The nanobody in this example covered a surface made mostly of β-strands on a Flavobacteriaceae protein of the single-strand binding protein family. Aromatic and aliphatic side chains lay there among charged and polar ones.

Target sequence: MESIFISGNIGSDADVKQKSQDQFLIRFSLAATKKWIDPETGEQDSRTNWYTVFKRTKKHPQKLIDLLKKGHKVLVVGEPSYNVNTYGSGVKVEVLVNAKNIELQTFDKSDNSVSNNQNSGTDDDDLPF

Starting nanobody sequence: QVQLQESGGGLVQAGGSLRLSCAASGNILYILADGWYRQAPGKERELVAGINFPGDTKYADSVKGRFTISRDNAKNTVYLQMNSLKPEDTAVYYCAVKGVDYPGSLTGYIYWGQGTQVTVSS

In silico complex, binder last:
Amino acid sequence: MESIFISGNIGSDADVKQKSQDQFLIRFSLAATKKWIDPETGEQDSRTNWYTVFKRTKKHPQKLIDLLKKGHKVLVVGEPSYNVNTYGSGVKVEVLVNAKNIELQTFDKSDNSVSNNQNSGTDDDDLPF
Amino acid sequence: QVQLQESGGGLVQAGGSLRLSCAASGNILYILADGWYRQAPGKERELVAGINFPGDTKYADSVKGRFTISRDNAKNTVYLQMNSLKPEDTAVYYCAVKGVDYPGSLTGYIYWGQGTQVTVSS
């Protein structure tokens, strides 16, 4: 079993496609940014890693889609997969994540953010786990 | 079974513009990455521009500043805006799509379009 934990901000509003009558597939991008002071130059530096997150549900996930909006901070726990691109001038690794859990981590004053773990409330009880 | 439908090629004079489109359909649920490649007679196929789902782009040095790749995720369509065209841009342009039909199979296949001719006359 392999798991990755990613805390980051959603890059674009999640979309959803139906695979079959009881299989829906959510997709969104996730940016994880780390900042530091370069010890040699003294200037601020940063690195952003991008992830493509997929989540399966048995029912149409309207409540979840409404929460997965650009800029929202989430914790994603899931199984990583690595897609290596060798075209062009180098090797790039694209990281895909099959999400097991998605937890909202933002408590801004304009929304109904949820910070609890999976199975924590009524709105997410019908998600597949 | 993936279908790539390319359009927008043709004959144009140097300095002109064209916009290529590539629409993906069939057994692809999500697209991981899209690209435009070209092949001139007697040359090897080369990457022109690529874009991935988060929006990272890559361009061949010969087209930087003149060509712009973009994507419409709702339509599963990728575009190549080609401005300030030169005779050396004359080639068959191919759309390439890397996609998955299941999230569990993250080693995507690359699918190729039929190609569309772009001819730039002086």

Residues were numbered sequentially along each chain, without an antibody numbering scheme. Every structure was computed, and every effect came from comparing modelled interfaces rather than from measurement. Each variant was built on the incumbent, the best design so far, and judged against it.

At the start, the binder's CDR1 lay against target K17, L25 and R27, its CDR2 met target S29, W50, T52 and E94, and its CDR3 reached target K19, R56 and N83.

## Variant 1: Across the three loops

The binder mutations D34M, N52S, F53K and K98F were together predicted to diminish binding greatly. In CDR2, N52 had hydrogen-bonded to target E94, and F53 had packed against target R27, F28, S29 and T52. Binder K98 had hydrogen-bonded to target N83, while D34 had no lasting partner. The variant could not be placed reliably, and no single mutation could be blamed.

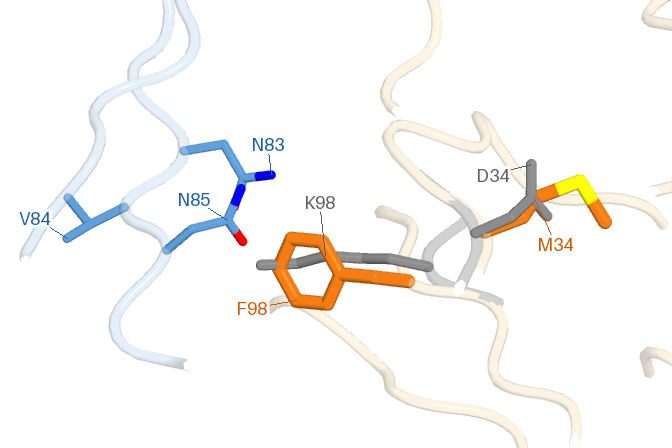
K98F and D34M near target N83, V84 and N85, laid onto the earlier pose, with old side chains gray, new ones orange and target residues blue. The close-ups each come from a single predicted structure, whose polar contacts are dashed; the text counts only contacts that most of the models share.

## Variant 2: Positions 29, 53, 103 and 104

Combining L29N, F53Y, P103L and G104V sharply diminished predicted binding. Binder L29 had packed against target K17 and L25, and binder P103 against target L25 and R56; G104 had no steady contact. Although F53Y kept its ring, replacing proline and glycine could have reshaped CDR3. With no dependable pose, that remained conjecture.

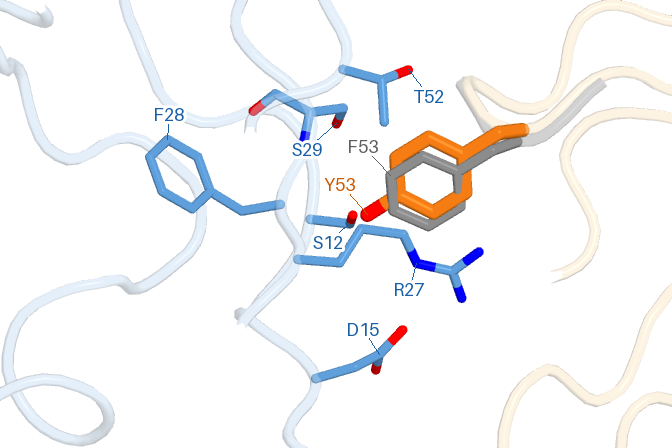
F53Y near target S12, R27, F28, S29 and T52.

## Variant 3: Glutamine in CDR3

G108Q alone was predicted to diminish binding. The binder's glycine had made no steady contact, and the variant's placement was uncertain, so contacts offered no explanation.

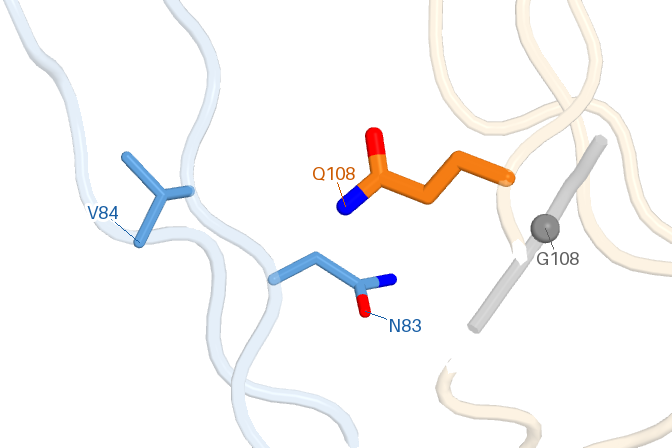
G108Q near target N83 and V84.

## Variant 4: CDR1 and position 102

A large drop in predicted binding followed L29I, Y30W, L32P and Y102G. Binder Y30 had packed against target K17, L25, R27 and F54 and hydrogen-bonded to the target backbone. Binder L32 had touched target L96, and binder Y102 target K19. Changing these and L29 together may have disturbed too much packing, but no trustworthy pose emerged to show it.

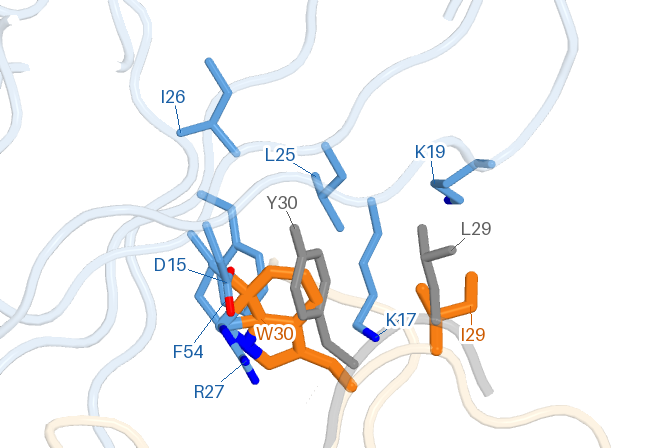
Y30W and L29I near target K17, L25, R27 and F54.

## Variant 5: A ring at position 32

L32F by itself was predicted to diminish binding severely. The CDR1 leucine had rested on target L96. Phenylalanine preserved the hydrophobic character, yet the variant found no reliable placement, and the cause was unclear.

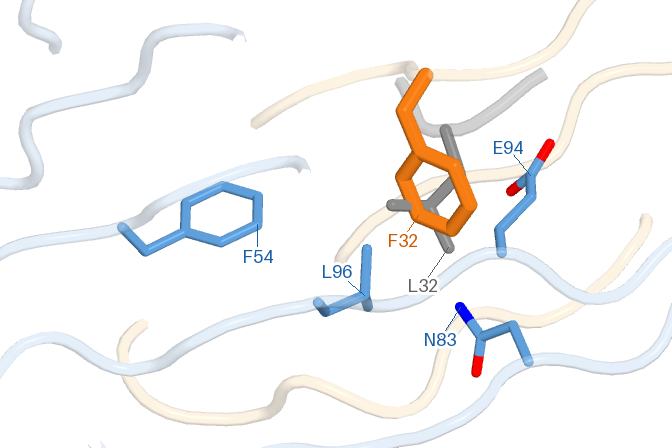
L32F near target F54, N83, E94 and L96.

## Variant 6: Positions 30 and 58

Y30F with K58G was predicted to boost binding, and both passed into the new incumbent. Without its hydroxyl, binder residue 30 gave up hydrogen bonds to the backbone of target K17 and L25. The ring kept its packing partners and added target D15 and V16, while binder L29 lost its packing on target K17 and L25. Residue 58 in CDR2 only grazed the target before and after. The ring may have seated better, although neither mutation was tested alone.

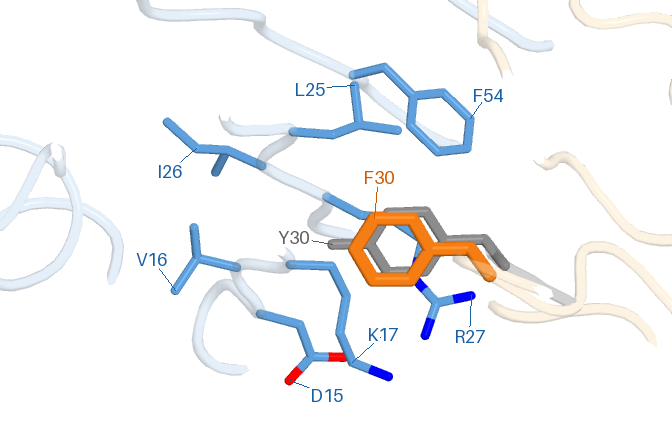
Y30F near target D15, V16, K17, L25, R27 and F54.

## Variant 7: Positions 29, 32, 54 and 103

L29W, L32F, P54L and P103D left predicted binding about the same, and none was retained. Binder W29 extended its packing from target K19 to Q23 and L25, F32 added target N83, and L54 kept the proline's contacts with target S29 and W50. Binder D103, however, lost the packing on target L25 and R56. Gains and losses may have cancelled.

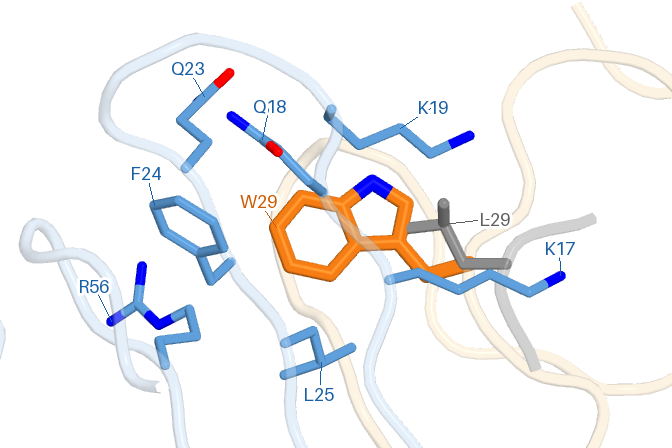
L29W near target K17, K19, Q23 and L25.

## Variant 8: Arginine in CDR2

Y59R made little difference to predicted binding, so the incumbent stood. Both side chains merely brushed target Y87, suggesting a peripheral position, though binder P103 also slipped off target L25.

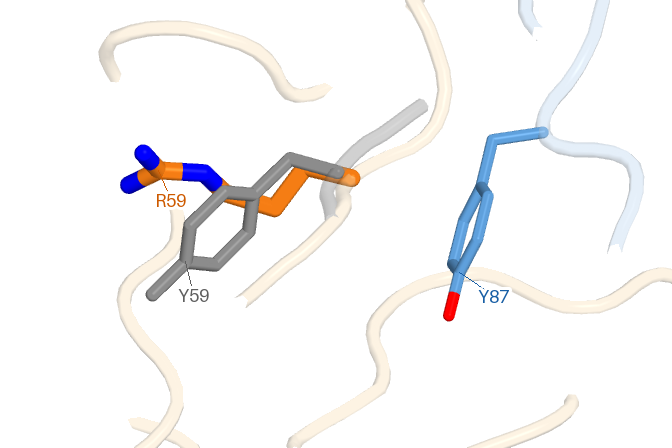
Y59R near target Y87.

## Variant 9: Positions 32, 52, 53 and 101

Predicted binding fell steeply with L32I, N52T, F53K and D101P, and no convincing pose remained. Binder L32 had packed on target F54 and L96, and N52 on target E94. Lysine replaced the ring beside target R27 with a like charge, while proline would constrain a CDR3 backbone that had hydrogen-bonded to target K19. Any of these changes could have contributed.

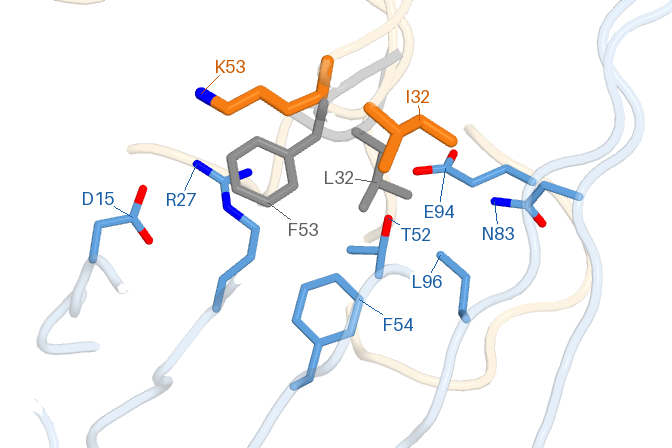
F53K and L32I near target R27, T52, F54 and L96.

## Variant 10: Position 33 and CDR2

A33V, F53N, P54L and T57S were predicted to diminish binding. Binder N53 hydrogen-bonded to target T52 but lacked the ring's broad packing. Binder L54 kept target W50 and lost S29, while the backbone hydrogen bond from binder residue 57 and the salt bridge from binder D56, both to target K92, disappeared. New packing of binder V33 on target N85 apparently did not compensate.

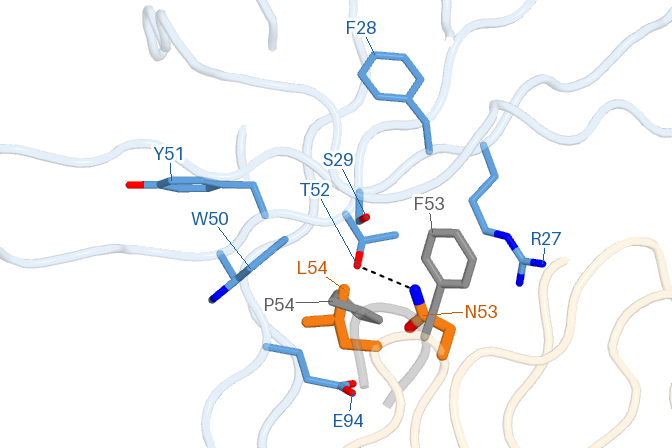
F53N and P54L near target R27, S29, W50 and T52.

## Variant 11: An acid at position 53

The single mutation F53E was predicted to diminish binding greatly. Glutamate might seem a natural partner for target R27, but it hardly reached that residue and lost the packing on target F28, S29 and T52. The backbone hydrogen bond from binder I31 to target R27 also vanished, as did binder P54's contact with target W50. The site appeared to need a broad ring more than a complementary charge.

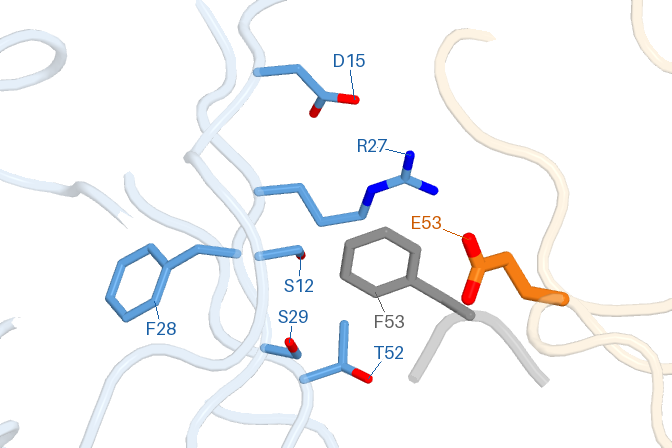
F53E near target R27, F28, S29 and T52.

## Variant 12: CDR1 and CDR3

Together, L29R, F30L, D101R and Y102W diminished predicted binding. Binder L30 only skimmed target L25 and R27, where phenylalanine had packed extensively. Binder R101 lost the backbone hydrogen bond to target K19, possibly through charge repulsion. Binder R29 moved toward target D15 and R27, and W102 traded a hydrogen bond to target R56 for packing on K19, Q23, F24 and L25, without offsetting the losses.

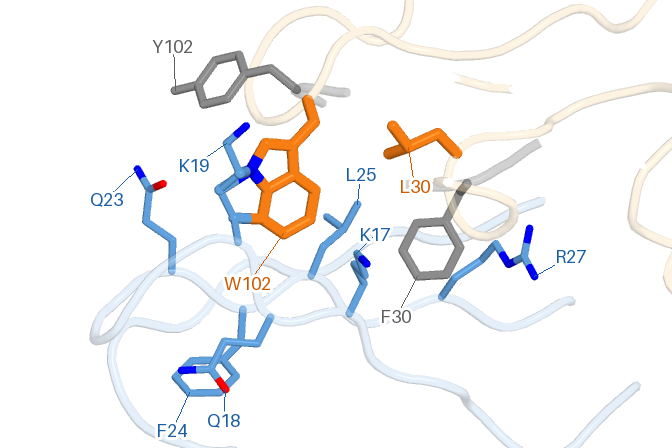
Y102W and F30L near target K19, Q23, F24, L25 and R27.

## Variant 13: Positions 28, 53, 58 and 98

I28T, F53K, G58N and K98F were predicted to diminish binding heavily, leaving the pose unresolved. Of the binder residues replaced, only F53 had made substantial contact with the target. Losing its ring was therefore a plausible cause, though not an isolated one.

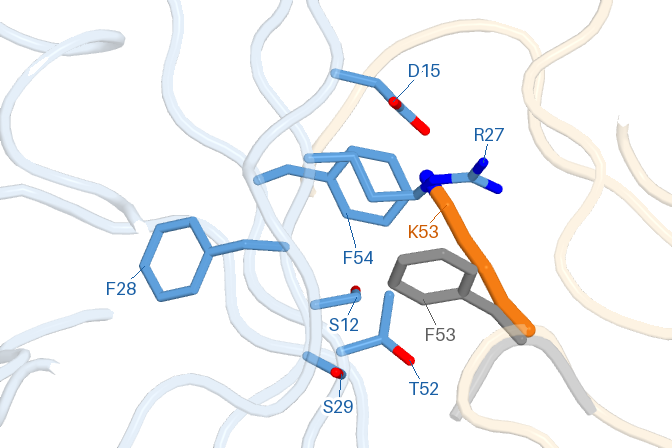
F53K, laid onto the earlier pose, near target R27, F28, S29 and T52.

## Variant 14: Positions 29 and 59

Pairing L29Y with Y59R greatly diminished predicted binding. Binder residue 29 lost its backbone hydrogen bond to target K17 and its packing on K19, while R59 stayed peripheral. Since Y59R alone had been neutral, the tyrosine was the likelier cause. Bulk alone did not explain it, because tryptophan had fitted there in variant 7.

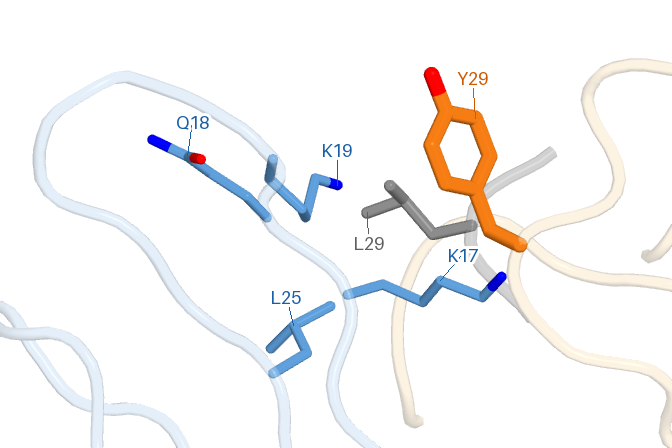
L29Y near target K17, Q18, K19 and L25.

## Variant 15: Two CDR2 substitutions

With F53N and G58Y, predicted binding dropped markedly and the binder could not be positioned with confidence. Asparagine removed the ring that had covered target R27 and T52, and tyrosine added bulk near target Y87 and K92. Their effects could not be separated.

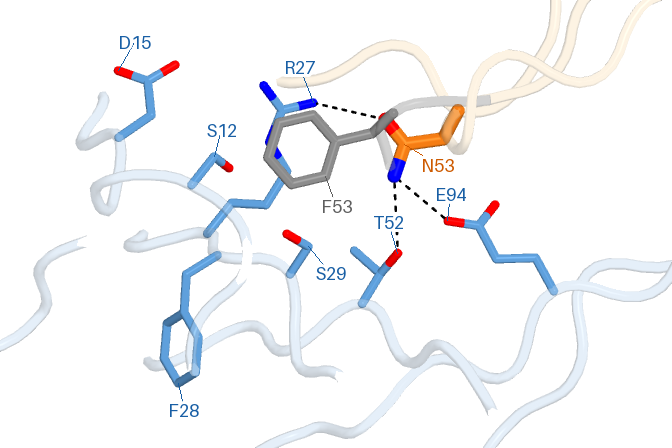
F53N near target R27, F28, S29 and T52.

## Variant 16: Tryptophan at position 53

F53W was predicted to boost binding and joined the incumbent. The indole kept the packing on target R27, F28, S29 and T52 and added a hydrogen bond to T52. Elsewhere, binder D101 gained a salt bridge with target K19, although binder P54 left target W50. A ring with a polar group seemed well matched to this partly polar site.

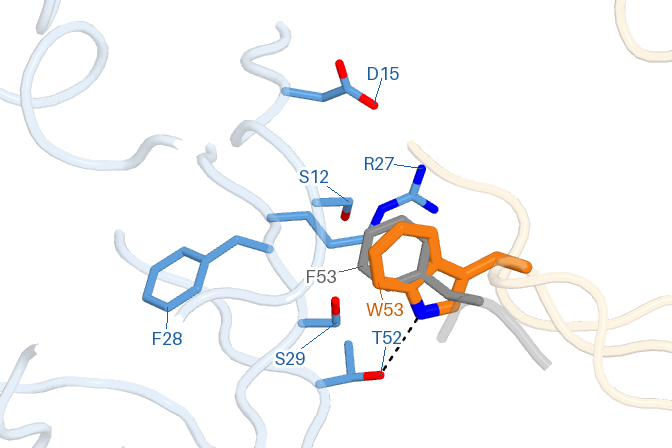
F53W near target R27, F28, S29 and T52.

## Variant 17: Positions 29, 30, 57 and 107

L29D, F30L, T57Q and T107V diminished predicted binding. Binder D29 made a backbone hydrogen bond to target K17 but lost the leucine's packing, and L30 held only target L25 and F54. Binder residues 57 and 107 lost backbone hydrogen bonds to target K92 and N83, respectively. The whole pose shifted, and binder W53 lost its hydrogen bond to target T52, making individual effects hard to assign.

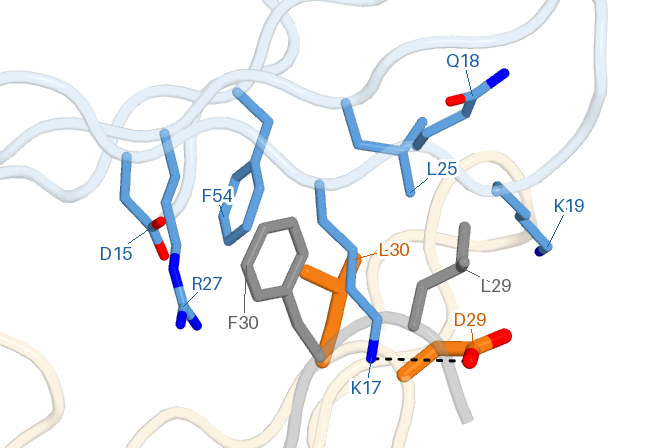
F30L and L29D near target D15, K17, L25, R27 and F54.

## Variant 18: Positions 32, 53, 59 and 108

L32F, W53Y, Y59F and G108Q were predicted to boost binding, and all were kept. Binder F32 moved from target F54 to N83, E94 and L96. Binder Y53 preserved the ring packing and hydrogen-bonded to target S12 instead of T52, while F59 remained marginal. Where glycine had offered no steady contact, binder Q108 hydrogen-bonded to target S81, N83 and the Y82 backbone, and packed on L96.

L32F and G108Q had each been predicted to diminish binding alone in the starting design. Here both met target N83 and L96, so they may have supported each other or depended on the other changes.

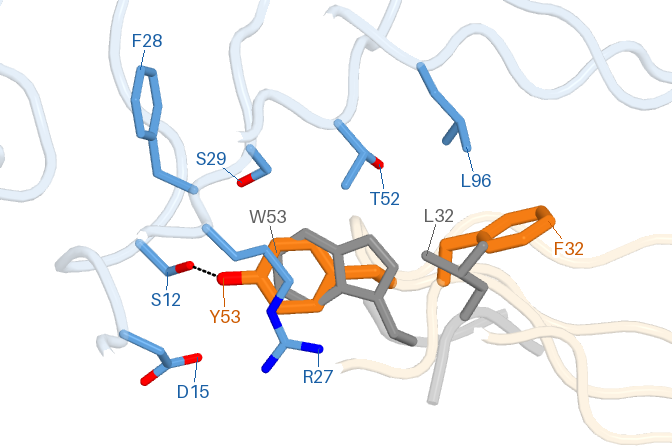
W53Y and L32F near target S12, R27, S29, T52 and L96.

## What the predictions favored

Variant 18 was the best design, with a confidently modelled interface and predicted binding far above that of the start. It carried Y30F, L32F, F53Y, K58G, Y59F and G108Q.

Final nanobody sequence: QVQLQESGGGLVQAGGSLRLSCAASGNILFIFADGWYRQAPGKERELVAGINYPGDTGFADSVKGRFTISRDNAKNTVYLQMNSLKPEDTAVYYCAVKGVDYPGSLTQYIYWGQGTQVTVSS

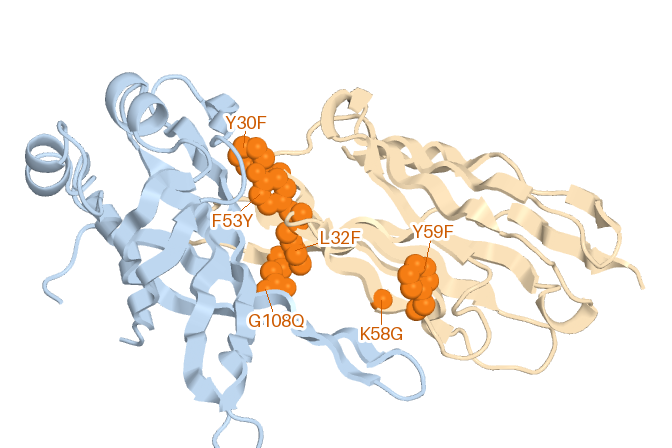
The final complex, with the target pale blue, the binder pale orange and side chains that differ from the start as orange spheres.

The predictions favored two aromatic anchors on the binder. Position 53 needed a ring against target R27, F28, S29 and T52, apparently best with a hydrogen-bonding group, as in tryptophan or tyrosine. Position 30 suited phenylalanine, spread across target D15 to K17, L25, R27 and F54.

Around these, the favored design kept leucine at binder position 29, an acid at 101 facing target K19, and binder D56 and T57 engaging target K92. Phenylalanine at 32 and glutamine at 108 served the patch around target N83 and L96, but were favored only in combination. Binder position 59 appeared permissive.

The changes to avoid were glutamate at binder position 53 and, on the evidence of combined mutations, lysine or asparagine there, leucine at 30 and tyrosine at 29.